# Nanobody mutations at the interface with an ATP synthase delta/epsilon subunit domain

The target is the ATP synthase F1 complex delta/epsilon subunit N-terminal domain-containing protein from Bacteria candidate phyla.

Target sequence: MAEQPRFKVKVFSPYQTFYKGTALSLSAQNATGPFDVLFNHGNFFTLISPGIVRVDTGYDTVEIEVTRGIMRVADNNVTLFANV

Starting nanobody, numbered sequentially along the chain: DVQLVESGGGLVQAGGSLRLSCAASGFTFSDYNTYWGRQAPGKGREWVSGINGGGTAKAYASSVKGRFTISRDNAKNTLYLQMNNLKPEDTALYYCVKADGTDIPVVLGPNEFDYWGQGTQVTVSS

Structure prediction before any mutation:
């Protein structure tokens, strides 16, 4: 009935912003393996391992190849500062 | 002066494949995000895909996810769109666009389209 709730996402480097907007989900990877972020995910910080970070907005899919990054998840906001 | 020239369109049966090309000139191609858009007959313009200057970030509209692949060859100043598993709904005039700046995201919103020149026609028959 209701559409899936959304959270805010910003993915950027020192040189450009790759994505800024809302998302239904984000998938990424850290030292423990792959993980997903959805609405109301618990707060955390993590280092991002090399690979593809994928943002699904419901309308678009964004794929960002990163070599490393720092991700903060809090209060339905995801911020990823990444090197590509 | 900036030029973007599309090619590779044609008539193809449903389930088929085409590869579109966009030859760029008049700017430092590798510094800018580039995009594919399309306009189906009787419909508004639709953003299809985008790619950053370095080719490390890519985005796709959900209608083409898993079927289309954007790429670029910065040595040849060329943007590509590989279109697989084509459907009649993909019938449209396809065109490429350059970002106006270097801090523009790879995703454009649905209302960020302007008319972009001649394009290349893709027609998918059932």
């Amino acid at each position: 009935m209701a559409e899936q709730p959304r959270f805010k996402v910003k993915v950027f480097s020192p040189y450009q912003t790759f994505y800024k907007g809302t998302a239904l989900s984000l998938s990424a990877q850290n030292a423990t393996g792959p993980f997903d972020v959805l609405f109301n995910h618990g707060n955390f910080f993590t280092l991002i391992s090399p690979g593809i970070v994928r943002v699904d907005t419901g309308y678009d899919t964004v794929e960002i190849e990163v070599t490393r990054g720092i991700m903060r998840v809090a209060d339905n906001n995801v911020t990823l500062f990444a090197n590509v | 002066d900036v030029q973007l020239v599309e090619s590779g369109g044609g008539l193809v049966q449903a389930g088929g494949s085409l590869r579109l090309s966009c030859a760029a000139s008049g700017f430092t191609f590798s510094d800018y995000n580039t995009y594919w858009g399309r306009q189906a007959p009787g419909k508004g313009r639709e953003w299809v895909s985008g790619i950053n200057g370095g080719g490390t970030a890519k985005a796709y509209a959900s209608s083409v996810k898993g079927r289309f692949t954007i790429s670029r060859d910065n040595a040849k100043n060329t943007l590509y769109l590989q279109m697989n598993n084509l459907k009649p709904e993909d019938t449209a005039l396809y065109y490429c666009v350059k970002a106006d700046g270097t801090d523009i995201p790879v995703v454009l919103g649905p209302n960020e389209f302007d008319y972009w020149g001649q394009g290349t026609q893709v027609t998918v028959s059932s």

Every structure and outcome here reflects how a prediction model sees the interface, and none comes from an experiment.

## CDR2 and CDR3 along the target's strands

The first mutant, T56->A in the binder's CDR2, scores above the starting design. Threonine and alanine both make a backbone hydrogen bond with target E65 and rest against target V84. The unchanged contacts do not explain the gain, though a methyl group appears to be enough here. This mutant becomes the baseline.

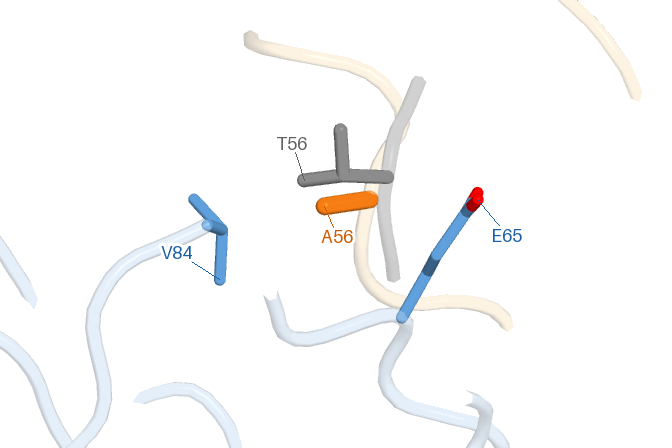
T56->A beside target E65 and V84, with the old side chain in gray, the new one in orange and target residues in blue. Throughout, dashed lines are the polar contacts of just the one model drawn; the text goes by what most predictions agree on, which may be fewer bonds.

P105->V + P110->I, in CDR3, is predicted to improve binding. P105 only grazes target F18, and V105 grazes both F18 and K20, while position 110 makes no lasting contact either way. The backbone of binder T102 gains a hydrogen bond to target Q16. Removing the prolines may let the loop settle differently, but neither mutation is tested alone. Both are carried forward.

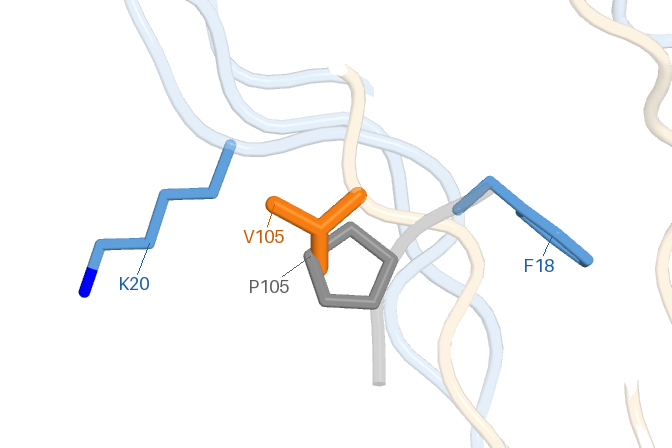
P105->V with target F18 and K20.

With N52->D + K58->L + V107->L, predicted affinity falls sharply. In the baseline, N52 hydrogen-bonds to target Q16, K58 pairs its backbone with target E63, and V107 has no stable partner. The mutant cannot be placed reliably, so its contacts are unknown. A more negative CDR2 may be a poor match for the target's acidic strand. The baseline stays.

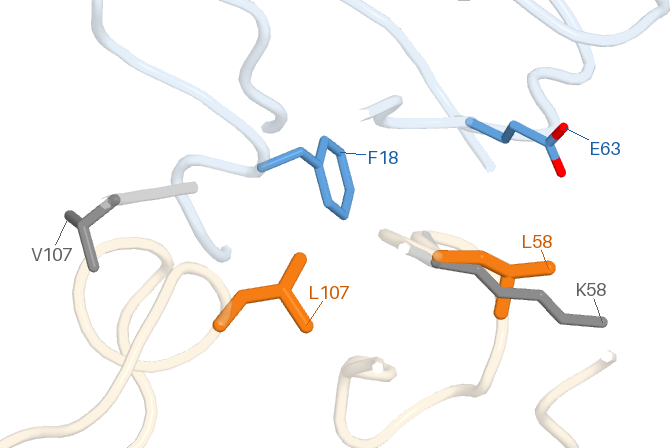
K58->L + V107->L, with the mutant overlaid on the baseline pose near target F18 and E63.

A56->Y + V107->R + L108->F scores below the baseline and is dropped. Y56 keeps alanine's contacts with target E65 and V84 and also reaches F18. F108 lies against target V62, where leucine only brushed D60, and position 107 still has no regular partner. However, binder W47 loses target D60 and binder T102 loses its bond to Q16, suggesting that the added bulk unsettles other parts of the interface.

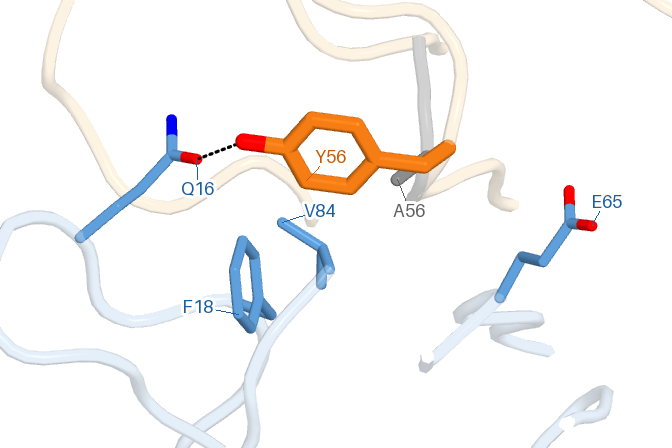
A56->Y among target Q16, F18, E65 and V84.

N52->Y + V105->Y + L108->V is predicted to impair binding severely. It replaces the asparagine bonded to target Q16, along with residues that lightly touch target F18, K20 and D60. No dependable pose emerges. The tyrosines might crowd the strand around target F18, but the cause cannot be assigned, and nothing is kept.

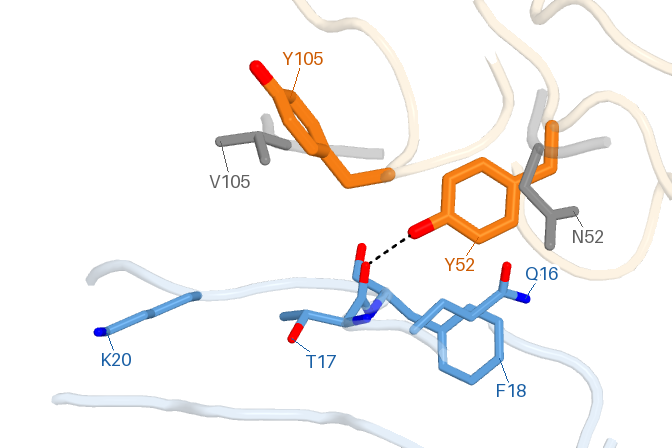
N52->Y + V105->Y beside target Q16, T17, F18 and K20.

A56->T + A57->F + V106->Y scores far below the baseline and is discarded. Its placement on the target is uncertain. The mutant restores the less favored threonine at 56 and enlarges V106, which had no consistent contact. Binder A57 already sits against target F18, so a phenyl ring may not fit there, although that mutation is not isolated.

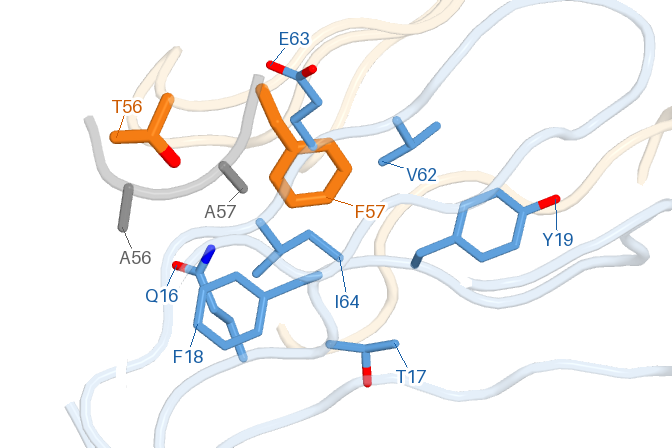
A56->T + A57->F with target Q16 to Y19 and V62 to I64.

For N33->S + T102->S, predicted affinity falls steeply. In the baseline, N33 in CDR1 skims target Q16, and T102 bonds to the same residue through its backbone. Serine could in principle keep that bond, and without a trustworthy pose the contacts do not explain so large a loss. The baseline is unchanged.

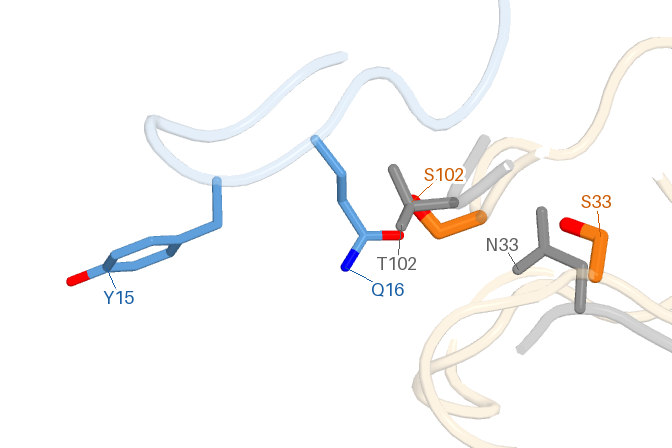
N33->S + T102->S near target Y15 and Q16.

A59->T + I104->V is predicted to diminish binding. T59 lies against target V62 as alanine did, and binder Y60 picks up target E63. Position 104 shifts from target F18 to Q16 and T17, while binder T102 loses its bond to Q16. The altered seating of CDR3 may be the cost, but either mutation could be responsible. Neither is retained.

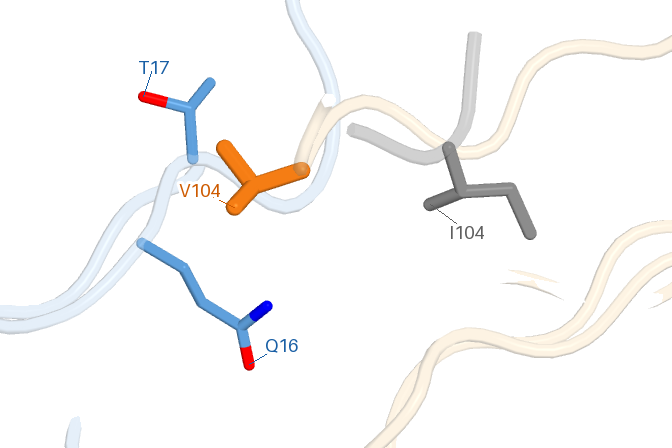
I104->V by target Q16 and T17, with the baseline binder overlaid on the mutant's pose.

T102->N + I104->N + V107->P is predicted to boost binding greatly. N102 keeps the backbone bond to target Q16 and adds one from its side chain. Where I104 leaned on target F18, N104 pairs its backbone with T17, rests on Y19 and hydrogen-bonds to the backbone of K20. Binder V105 also gains a backbone bond with target F18.

CDR3 thus appears to run along the target like a partner strand, helped by asparagine amides that can both donate and accept hydrogen bonds. P107, like the valine before it, has no persistent contact, though it may stiffen the loop. The mutations share the credit, and all enter the baseline.

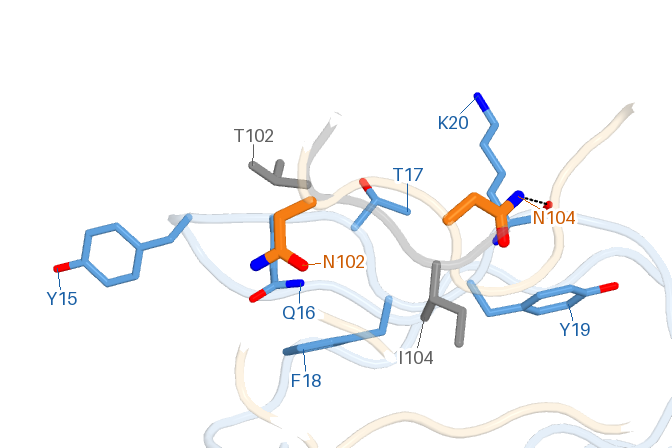
T102->N + I104->N along target residues Y15 to K20.

## The surfaces around target F18 and V62

N104->S scores below the new baseline. Serine only brushes target F18, Y19 and K20, giving up asparagine's bonds to T17 and K20, and binder N102 loses its backbone bond to Q16. New contacts from binder N52 to target F18 and from binder V106 to target D60 do not compensate. Serine is polar but probably too short for this role, so N104 stays.

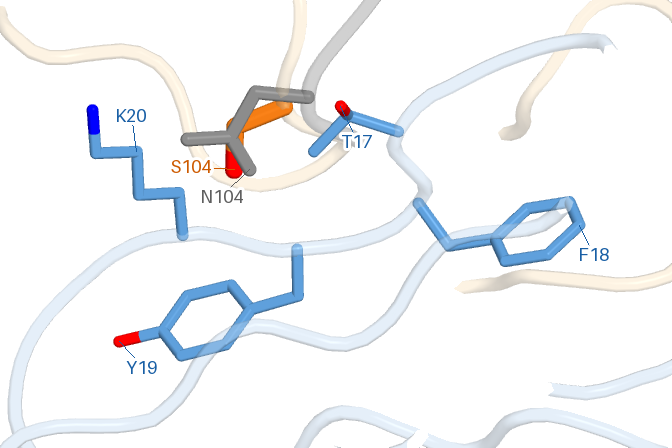
N104->S facing target T17, F18, Y19 and K20.

A59->G is predicted to impair binding. Alanine's methyl group sits against target V62, whereas glycine makes only glancing contact with T61 and V62. Binder N52 and V106 again gain contacts with target F18 and D60, respectively. The loss of a small hydrophobic contact, or a looser backbone, plausibly outweighs them. A59 is retained.

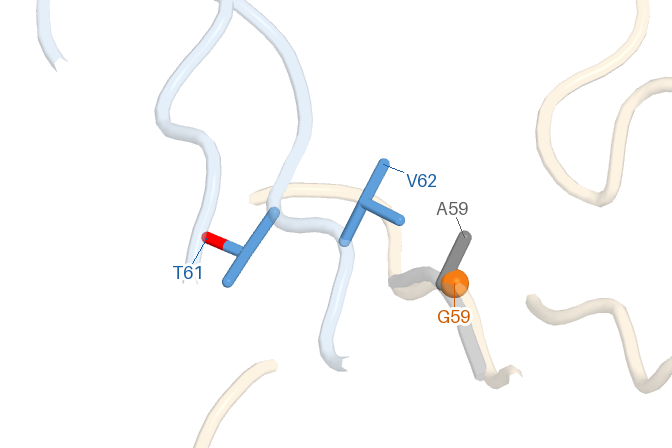
A59->G next to target T61 and V62.

Predicted affinity falls with N52->H. In the current baseline, N52 is only marginally in contact with target Q16 and F18. Histidine presses against both and hydrogen-bonds to Q16, but binder N102 loses its backbone bond to that glutamine. The ring may compete with CDR3 for the same part of the target, and it is not adopted.

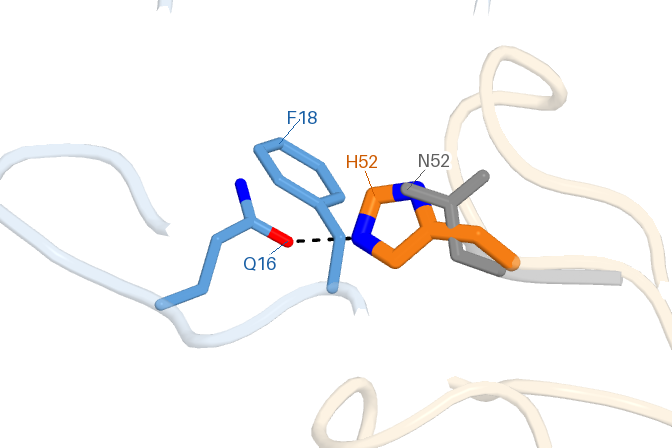
N52->H with target Q16 and F18.

N52->Y + D103->M scores far below the baseline. Y52 lies closely against target Q16 and F18, while M103 loses aspartate's faint contact with T17. The backbone bonds from binder N102 to target Q16 and from binder N104 to target T17 both disappear. This again suggests that a ring at 52 disturbs CDR3, although methionine may contribute. Both mutations are dropped.

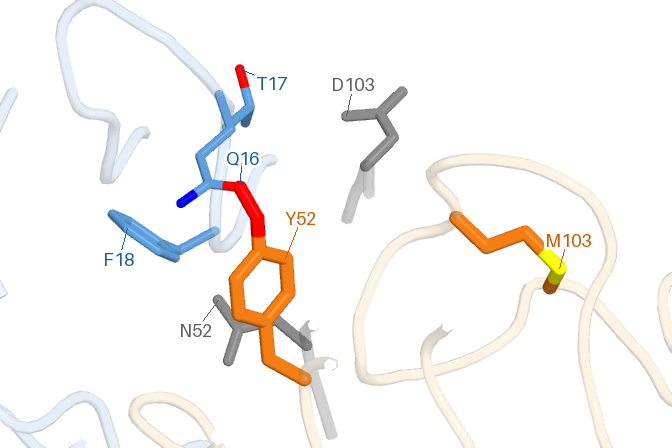
N52->Y + D103->M around target Q16, T17 and F18.

A59->D + D103->Y is predicted to diminish binding drastically and is set aside. The model finds no reliable arrangement for the complex. Aspartate would put a negative charge where alanine meets hydrophobic target V62, close to acidic D60 and E63. That is a plausible penalty, but it cannot be separated from the change to D103, which had only grazed target T17.

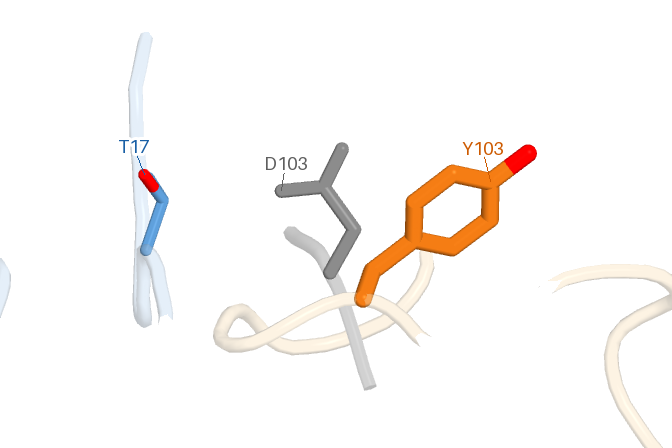
D103->Y near target T17, with the mutant overlaid on the baseline pose.

## Positions facing target E63, E65 and T17

K58->H scores below the baseline. Histidine preserves the backbone pairing with target E63 and adds hydrogen bonds and close contact with both E63 and E65. Binder N52 and V106 gain target F18 and D60, yet binder N102 loses its backbone bond to Q16. A richer local interface may come at the expense of CDR3's fit, or lysine's positive charge may be missed. K58 remains.

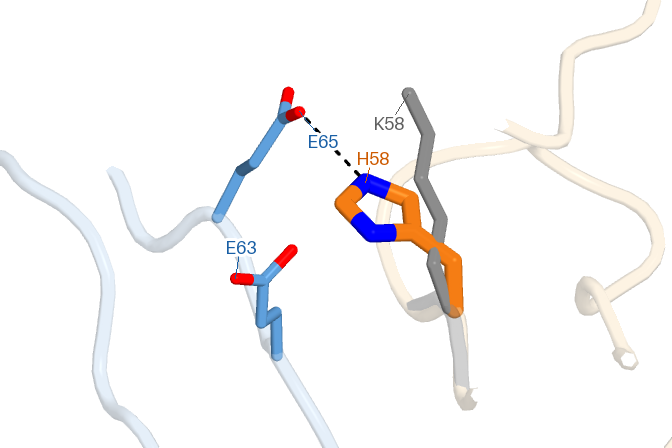
K58->H beside target E63 and E65.

With A56->G, predicted affinity falls. The backbone bond with target E65 survives, but the contact with V84 goes with the methyl group. Since alanine also scores above threonine, this position seems to favor a side chain just large enough to reach the valine. A56 is kept.

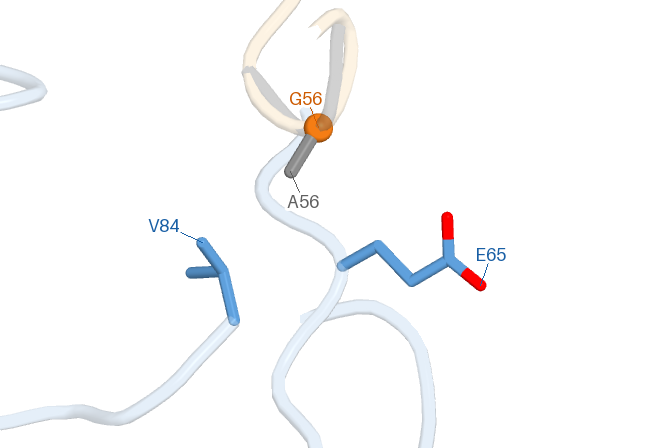
A56->G with target E65 and V84.

N104->V is predicted to impair binding severely. Valine only skims target T17, F18 and Y19. Asparagine's bonds to T17 and K20 are gone, as is the backbone bond from binder N102 to target Q16. Together with the serine mutant, this suggests that the position needs both the reach and the polarity of the amide. The baseline holds.

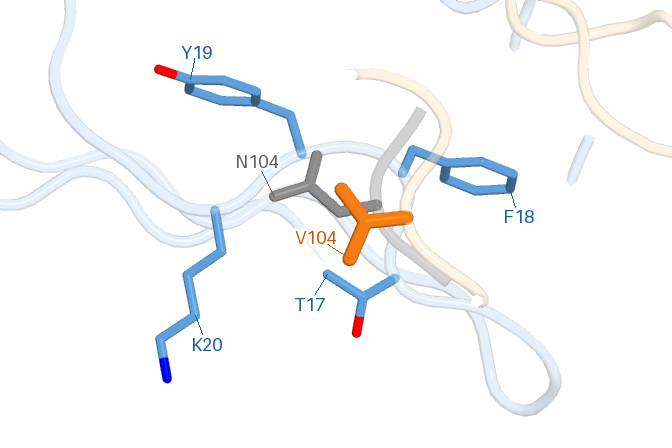
N104->V opposite target T17, F18, Y19 and K20.

K58->E scores far below the baseline and is rejected. Lysine's modelled contact with target E63 is through the backbone, which glutamate could also supply, yet the mutant has no credible pose. Repulsion from target E63 and E65 is a likely reason. Side-chain charge can matter even where the direct contact involves only the main chain.

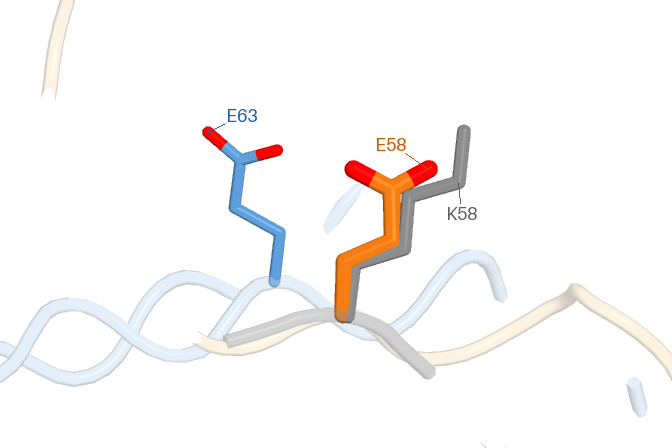
K58->E near target E63, with the mutant superimposed on the baseline pose.

N102->L + D103->S scores about level with the baseline. Leucine gives up the bonds to target Q16, and binder N104 loses its backbone pairing with T17. Meanwhile S103 hydrogen-bonds to the backbone of target T17, which aspartate scarcely reached, and binder N52 and V106 gain target F18 and D60. These gains may offset the losses, so the Q16 bonds appear replaceable. The baseline is kept.

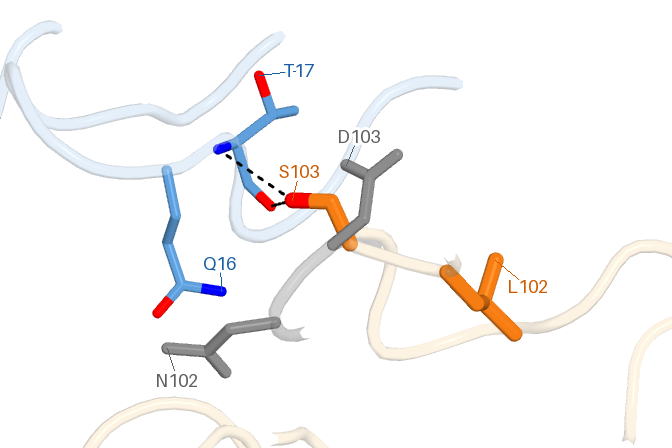
N102->L + D103->S by target Q16 and T17.

## The whole interface

The best design carries T56->A + T102->N + I104->N + P105->V + V107->P + P110->I. It scores far above the starting nanobody, and its interface is predicted with confidence.

Final sequence: DVQLVESGGGLVQAGGSLRLSCAASGFTFSDYNTYWGRQAPGKGREWVSGINGGGAAKAYASSVKGRFTISRDNAKNTLYLQMNNLKPEDTALYYCVKADGNDNVVPLGINEFDYWGQGTQVTVSS

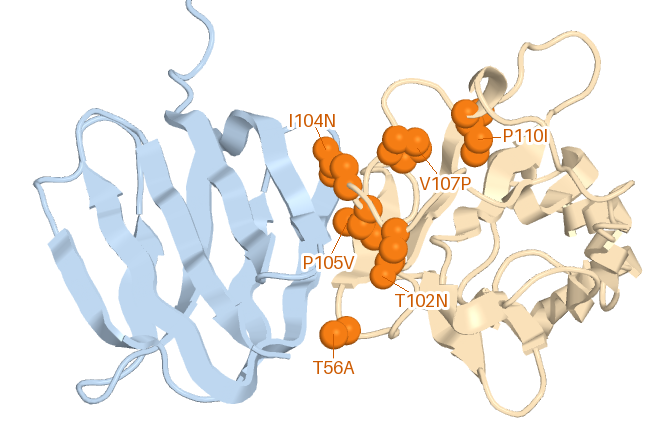
The final complex, with the target in pale blue, the binder in pale orange and side chains that differ from the start as orange spheres.

The predictions favor a binder that pairs its backbone with two stretches of the target. Along the acidic stretch, binder A56, K58, Y60 and S62 bond to target E65, E63, T61 and Y59, respectively, while framework W47 and K65 rest on target D60 and T61. Alanines suit binder positions 56, 57 and 59, against target V84, F18 and V62. Lysine is the best residue tried at 58.

Along the other stretch, binder N104 and V105 pair with target T17 and F18, and binder V106 lies against Y19. The clearest side-chain preference is for asparagine at 104, whose amide reaches the backbone of target K20. Asparagine at 102 suits target Q16, although leucine does about as well when serine occupies 103.

The predictions disfavor glycine at binder positions 56 and 59, glutamate or histidine at 58, serine or valine at 104, and a ring at 52. Bulky residues at 56 and 57 and acidic ones at 52 and 59 also look risky, though that evidence comes only from combined mutations. Extra side-chain contacts are a poor guide by themselves, since several mutants gain them, lose backbone bonds in CDR3 and fall in predicted affinity.